Scientist: The target is an E3 ubiquitin ligase complex SCF subunit from Microsporidia.

Target sequence: MQTTTVKIKTRDGDIFNIECKHAYKSILIKNVCTSTVCSYPIHIQLSSKVFKTISGYMQVDTSHLSEKYNPLEIRFKQYDLDFFNIYSDEHLLDICNGANYLDYPCLLELCCKLIAERIKYKTVEELREFVGMGRGMSPDEACEIEKEFGWMSSEE

Starting minibinder: SRAAERRRRQRVLRKMEKDHRMYQKIYRYMLELAEEEGSEEVLRKAEAFNRFFEQLLEMVRKIAAQ

Predicted starting complex, target first:
């Protein structure tokens, strides 16, 4: 079966039709599409909000990473950096987690770089919350960590 | 209950270990930023970020082992 698009179903149940040339920037999606047991739509464990942003970047991403790229040698164009200017810190982190899940190397590196730049504007308390509380944990899990480690980083 | 608490701690631990590689990338970009800007303040924040996560991960490992 030769198609120019793939159907992706998100955790929310929404269907996205993405051109293969864009979708294959995700190694996860590429591997599923080339599997002998592939079935459509391809289910991914990302929200529609996160995947909409990721697929939007896929359409404008002009990167060419070699198989053995060095992350520290990657240079992003200003356009790539500006693409994410409008998103909150929380949404950017969700996109970063999504890029990691999808095995999308260029976007993962870009998100990590942008997050590093946003961290320099945080207070120590905001930094503690960033690491400990909201990224992939329930409020109950975050609260439990704070109870166990509440004074762990007070000197920092 | 104790069993529910143990399961919750293991779930938190697995999530934090899964994200560890990603957070190390963020730390490395912060070090690059500090060097590029010649900023001791950015360097201190990079080190604090890394320490917060590593200390938190280490303590979660210890508690989850109980």
């Amino acid at each position: 079966m030769q198609t120019t698009t793939v159907k992706i179903k998100t955790r929310d149940g929404d269907i996205f039709n993405i051109e293969c040339k864009h979708a294959y920037k995700s190694i996860l999606i590429k591997n599923v599409c080339t599997s002998t047991v592939c079935s459509y739509p391809i289910h991914i464990q990302l929200s529609s909000k996160v995947f909409k942003t990721i697929s939007g970047y896929m359409q404008v991403d002009t990167s060419h990473l070699s198989e053995k790229y060095n992350p520290l040698e990657i240079r992003f164009k200003q356009y790539d950096l500006d693409f994410f200017n409008i998103y909150s810190d929380e949404h950017l982190l969700d996109i970063c987690n999504g890029a990691n899940y999808l095995d999308y190397p260029c976007l993962l590196e870009l998100c990590c770089k942008l997050i590093a730049e946003r961290i320099k504007y945080k207070t120590v308390e905001e930094l503690r919350e960033f690491v400990g509380m909201g990224r992939g944990m329930s409020p109950d899990e975050a609260c439990e960590i704070e109870k166990e480690f509440g004074w762990m980083s007070s000197e920092e | 209950s104790r069993a529910a608490e143990r399961r919750r701690r293991q779930r938190v631990l697995r999530k934090m270990e899964k994200d560890h590689r990603m957070y190390q990338k963020i730390y490395r970009y912060m070090l690059e930023l500090a060097e590029e800007e010649g900023s001791e303040e950015v360097l201190r924040k990079a080190e604090a970020f890394n320490r917060f996560f590593e200390q938190l991960l280490e303590m979660v490992r210890k508690i989850a082992a109980q």

Every structure here, and every gain, loss or lack of change, is computed rather than measured.

What does Y29D do in the binder's first helix?

Colleague: It is predicted to be tolerated, with no gain, so the starting design remains the parent. The tyrosine hydrogen-bonds to target E109 and lies against C112 and K113. Aspartate keeps only K113, adding a hydrogen bond to its backbone. Meanwhile, binder R28 forms a salt bridge with target E109 and reaches P71 and L72, which may make up for the missing ring.

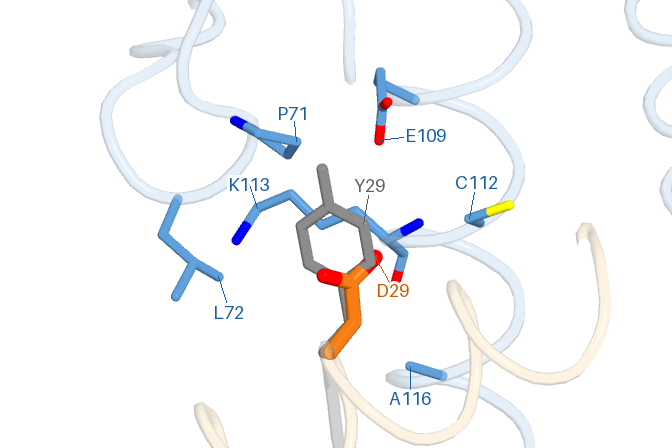
Y29D is shown with target E109, C112 and K113, with the old side chain in gray, the new one in orange and target residues in blue. Dashes in these pictures mark polar contacts in a single prediction; the text goes by what most predictions agree on, which may be fewer bonds.

Scientist: What about Y23L and Y29K, with Q55M in the second helix?

Colleague: That mutant ranks far worse and is dropped. Binder K29 makes a salt bridge with target E109 and keeps C112, but loses K113. Binder L23 only grazes target R135, as the tyrosine does, while M55 gains contact with target F149. The whole binder also shifts position, and the loss cannot be assigned to any one mutation.

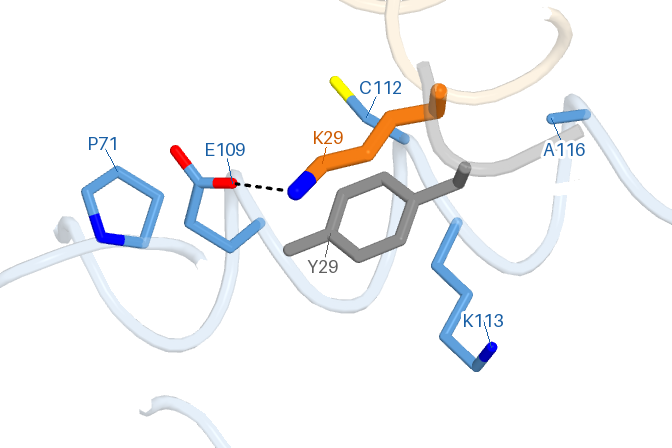
Y29K is shown with target E109, C112 and K113.

Scientist: How do R11Y, V12F and F49Y fare together?

Colleague: They rank about level with the parent, which stays. In the first helix, position 11 loses a faint contact with target E141, and the larger F12 trades target E141 for M137 while keeping I145. In the second, F49 rests on the hydrophobic target residues I119, L127 and V131, whereas the more polar tyrosine keeps only L127. Gains and losses may be cancelling.

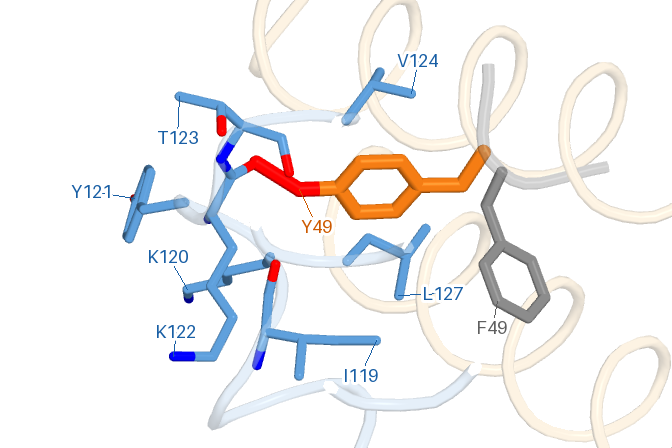
F49Y is shown with target I119, V124 and L127.

Scientist: And F53H, a turn further along the second helix?

Colleague: Predicted binding is essentially unchanged, so it is not kept. Phenylalanine touches target V131, while the more polar histidine finds no lasting partner. That contact seems dispensable here, though new ones may compensate: binder V12 meets target G136 and M137, and binder M59 meets target I145.

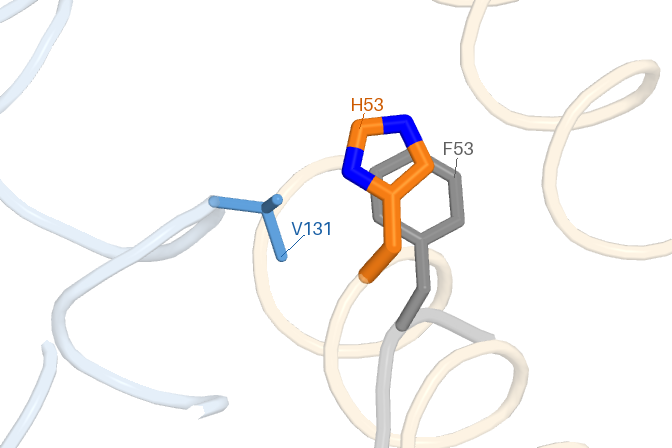
F53H is shown with target V131.

Scientist: What happens with M59E, toward the end of that helix?

Colleague: The ranking hardly moves, and the parent stands. Methionine lies against target F149 and M152, and glutamate gives up both. A charged side chain is a poor match for those nonpolar groups, so the neutral result suggests that the methionine contributes little.

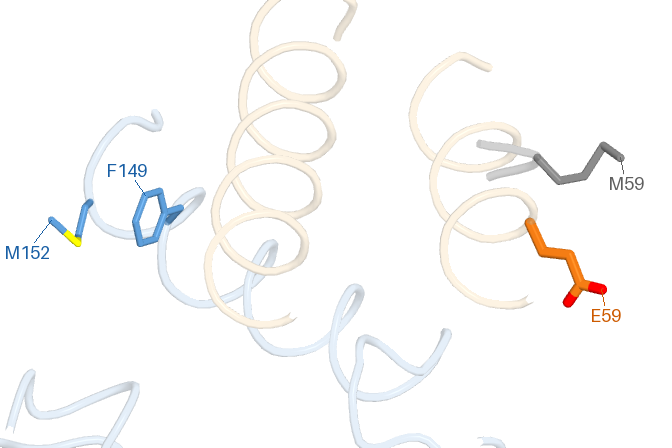
M59E is shown with target F149 and M152.

Scientist: What do M22L, L33V and K45R do?

Colleague: Together they are predicted to destabilize the complex, and they are left behind. In the first helix, L22 keeps target C96 but exchanges N97 for C112, and the shorter V33 scarcely reaches target E117, which leucine contacts. In the second, K45 hydrogen-bonds to the target backbone at K120 and K122, whereas arginine uses Y121 and K122. Binder E37 also comes near the like-charged target E117. That repulsion or the looser fit at position 33 could matter, but neither is isolated.

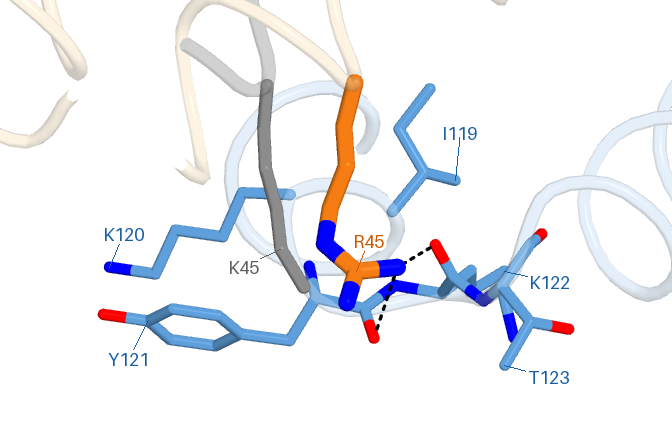
K45R is shown with target K120, Y121 and K122.

Scientist: How does L56I, in the second helix, compare?

Colleague: It ranks about the same and is not adopted. Leucine contacts target I145, F149 and M152, while isoleucine meets V131, G132 and W151. One largely nonpolar set of neighbors replaces another, apparently an even trade.

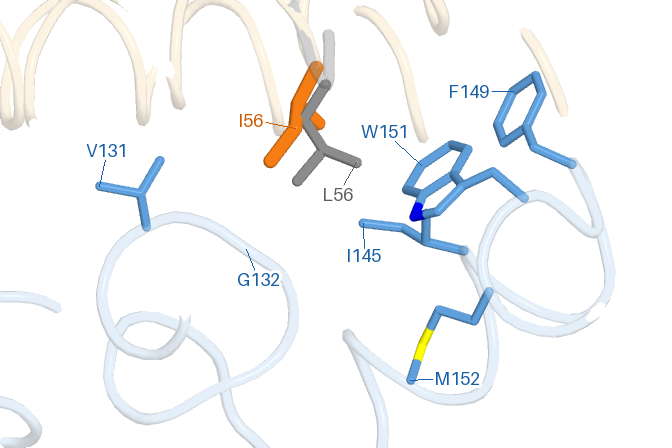
L56I is shown with target V131, G132, I145, F149, W151 and M152.

Scientist: Suppose K15E, L56Q and M59E come together?

Colleague: The combination is predicted to be tolerated, without displacing the parent. In the first helix, position 15 loses target G136. Binder Q56 leaves the leucine's hydrophobic partners for target W151, and binder E59 only brushes target F149. The binder settles differently, with its M16 against target R135. The contacts do not really explain why so much can be lost without a penalty.

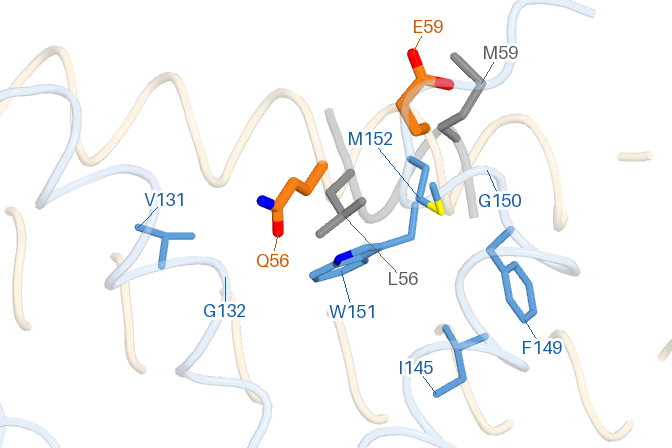
L56Q and M59E are shown with target I145, F149, W151 and M152.

Scientist: What about Y29I, R51T and Q55N?

Colleague: This mutant is predicted to bind much worse and is discarded. Isoleucine contacts target C112, K113 and A116 but cannot make the tyrosine's hydrogen bond to E109. Binder K25 also loses target L108, and binder K15 loses target G136. Positions 51 and 55 in the second helix have no persistent contacts before or after. Position 29 is a tempting explanation, but aspartate is tolerated there, and both this mutant and the one carrying Y29K also replace Q55. The cause stays open.

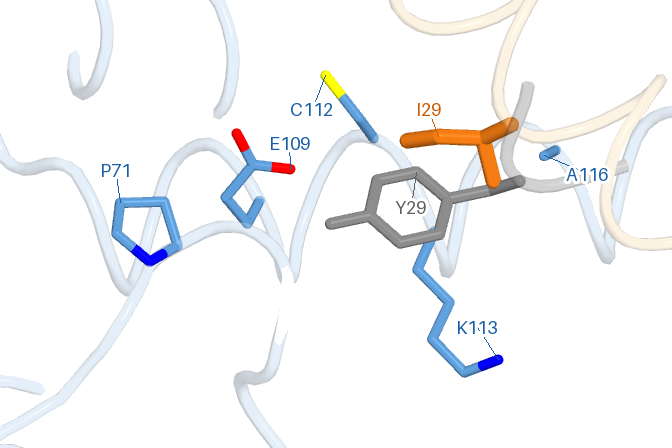
Y29I is shown with target E109, C112, K113 and A116.

Scientist: And R51A alone?

Colleague: Its predicted effect is neutral, so the parent is unchanged. Neither arginine nor alanine engages the target consistently, although binder M16 and L56 now touch target R135. The long, charged side chain appears unnecessary, and alanine suits a helix.

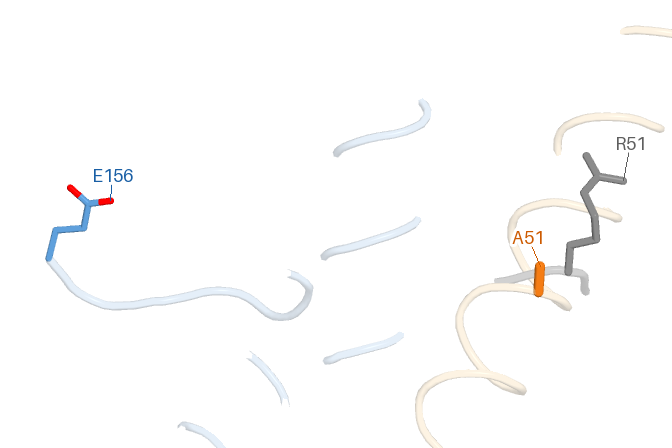
R51A is shown with target E156.

Scientist: What does A48Y do, a turn earlier?

Colleague: It ranks alongside the parent and is not carried forward. Alanine has no regular partner, whereas tyrosine reaches target V124 and L127 and hydrogen-bonds to R128. However, binder F52 loses its contact with that arginine, and binder K45 loses its hydrogen bond to the backbone of target K120. The ring may gain its contacts at its neighbors' expense.

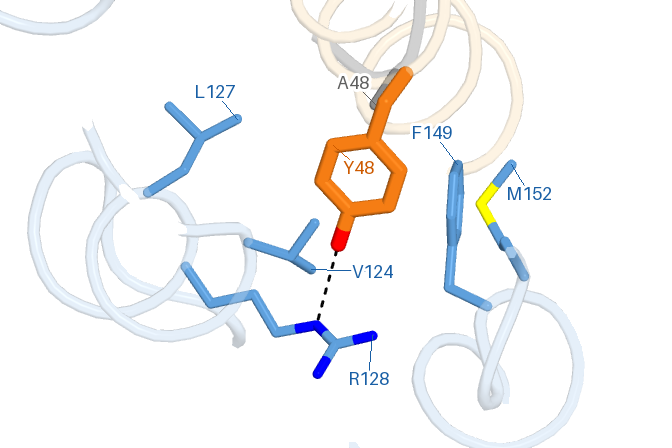
A48Y is shown with target V124, L127 and R128, with the old binder superimposed on the new pose.

Scientist: How about F52I, on the same face of that helix?

Colleague: It is predicted to stabilize the complex and becomes the parent. Isoleucine keeps the phenylalanine's contacts with target R128 and V131 and adds L127, suggesting that a compact, branched side chain fits this target helix better. Elsewhere, binder R28 gains a salt bridge with target E109, and binder M30 reaches target K120, though binder K45 loses its hydrogen bond to that lysine's backbone.

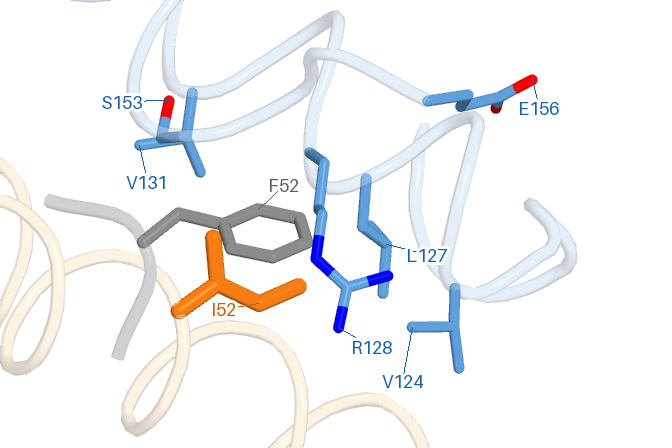
F52I is shown with target L127, R128 and V131.

Scientist: On that parent, what does R28V do in the first helix?

Colleague: It makes no appreciable difference to the ranking and is set aside. The salt bridge with target E109 disappears, but valine meets target L72, as do binder Y29 and E32. Nonpolar contact may be standing in for the charge pair.

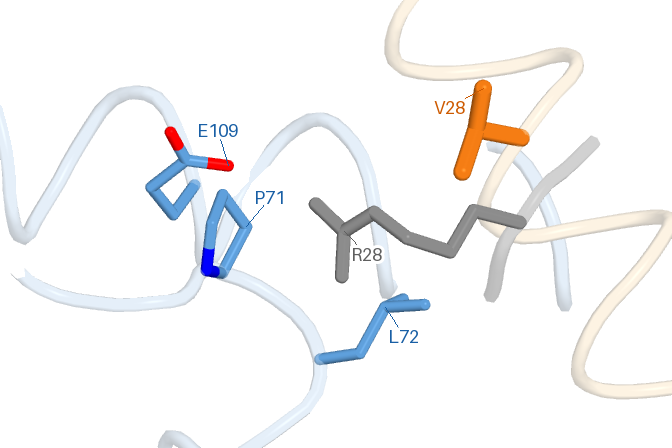
R28V is shown with target P71, L72 and E109.

Scientist: What about K45A, M59R and I63W, all in the second helix?

Colleague: This mutant ranks better, and all three mutations join F52I in the parent. Alanine gives up the lysine's hydrogen bond to the backbone of target K122. Arginine only skims target I145 and F149, where methionine rests against F149 and M152. At position 63, isoleucine's contact with target M152 gives way to a tryptophan lying against I145 and F149 and hydrogen-bonding to E144. A broad ring with a hydrogen-bond donor plausibly suits that mixed hydrophobic and acidic surface, but no mutant separates its share from the others.

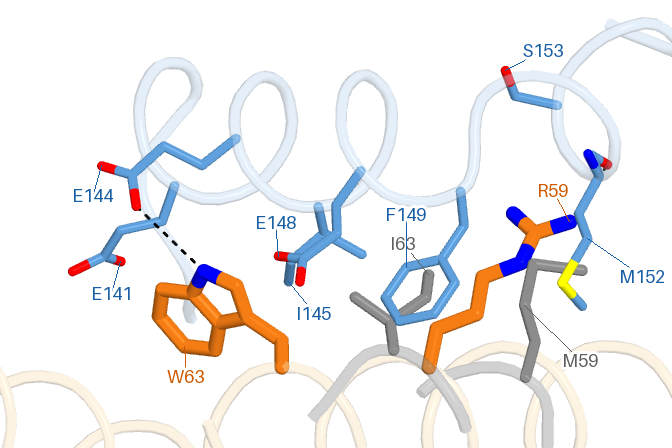
M59R and I63W are shown with target E144, I145, F149 and M152.

Scientist: And L33D, back in the first helix?

Colleague: It is predicted to bind about as well, so the leucine stays. Leucine contacts target A116 and E117. Aspartate instead forms a salt bridge with target K120 while sitting near the negative E117, so attraction and repulsion may roughly balance.

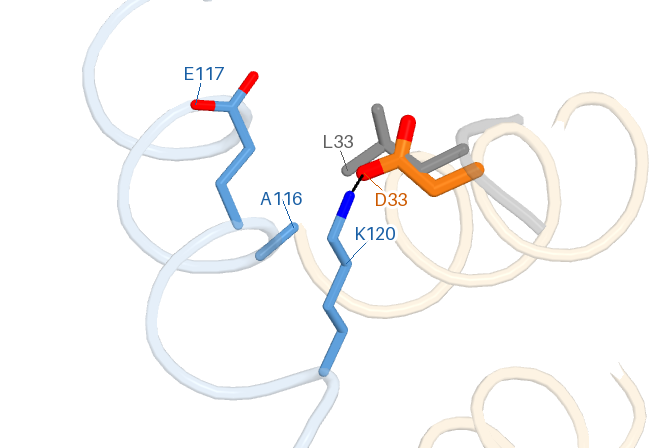
L33D is shown with target A116, E117 and K120.

Scientist: What does F53T do in the second helix?

Colleague: It is predicted to be advantageous and is kept. In this parent, phenylalanine has only a glancing contact with target V131, whereas threonine sits against it. Binder L56 moves from target R135 to M133, and binder A45 meets target K120, while binder F49 loses target F130. Since histidine is neutral in the starting design, the benefit may come from threonine's small, branched shape more than its polarity, although the parents differ.

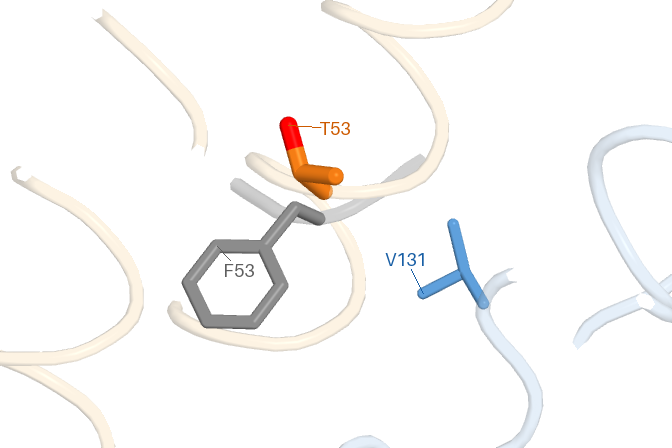
F53T is shown with target V131.

Scientist: Which design ranks best overall?

Colleague: The one carrying K45A, F52I, F53T, M59R and I63W. It ranks far better than the start, and its interface is predicted with confidence.

Final sequence: SRAAERRRRQRVLRKMEKDHRMYQKIYRYMLELAEEEGSEEVLRAAEAFNRITEQLLERVRKWAAQ

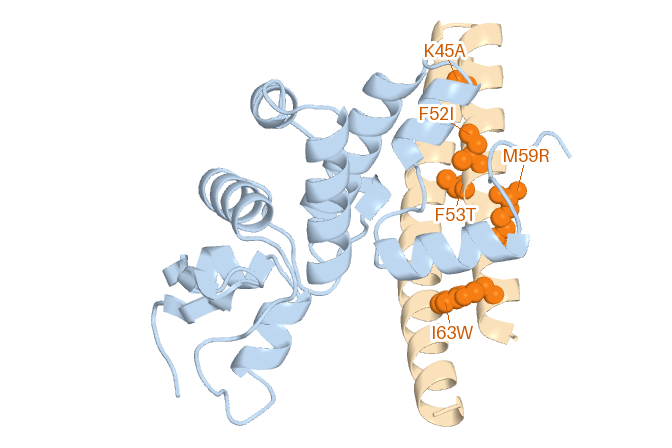
The final complex is shown with the target in pale blue, the binder in pale orange and the side chains that differ from the start as orange spheres.

Scientist: So what does this target want from a binder?

Colleague: The predictions favor a largely hydrophobic face on the first helix, with binder M22, I26, Y29, M30 and L33 covering the target around C96, C112, A116 and I119. Complementary charges flank it: binder R8 and R9 pair with target E144, binder K25 with target E109, and binder E37 with target K120. Several of these positions are never varied, so their roles rest on the modelled contacts alone.

On the second helix, the predictions favor keeping F49 against target I119, L127 and V131, with compact, branched residues nearby. Isoleucine at 52 and threonine at 53 have the clearest support, since each helps as a single mutation. Tryptophan at 63, beside target E144 and I145, is favored in company with binder A45 and R59.

Binder positions 28, 51, 56 and 59 appear permissive, and neither bulk at 48 nor a salt bridge from 33 brings a net gain. The combinations to avoid are Y23L with Y29K and Q55M, Y29I with R51T and Q55N, and, less severely, M22L with L33V and K45R.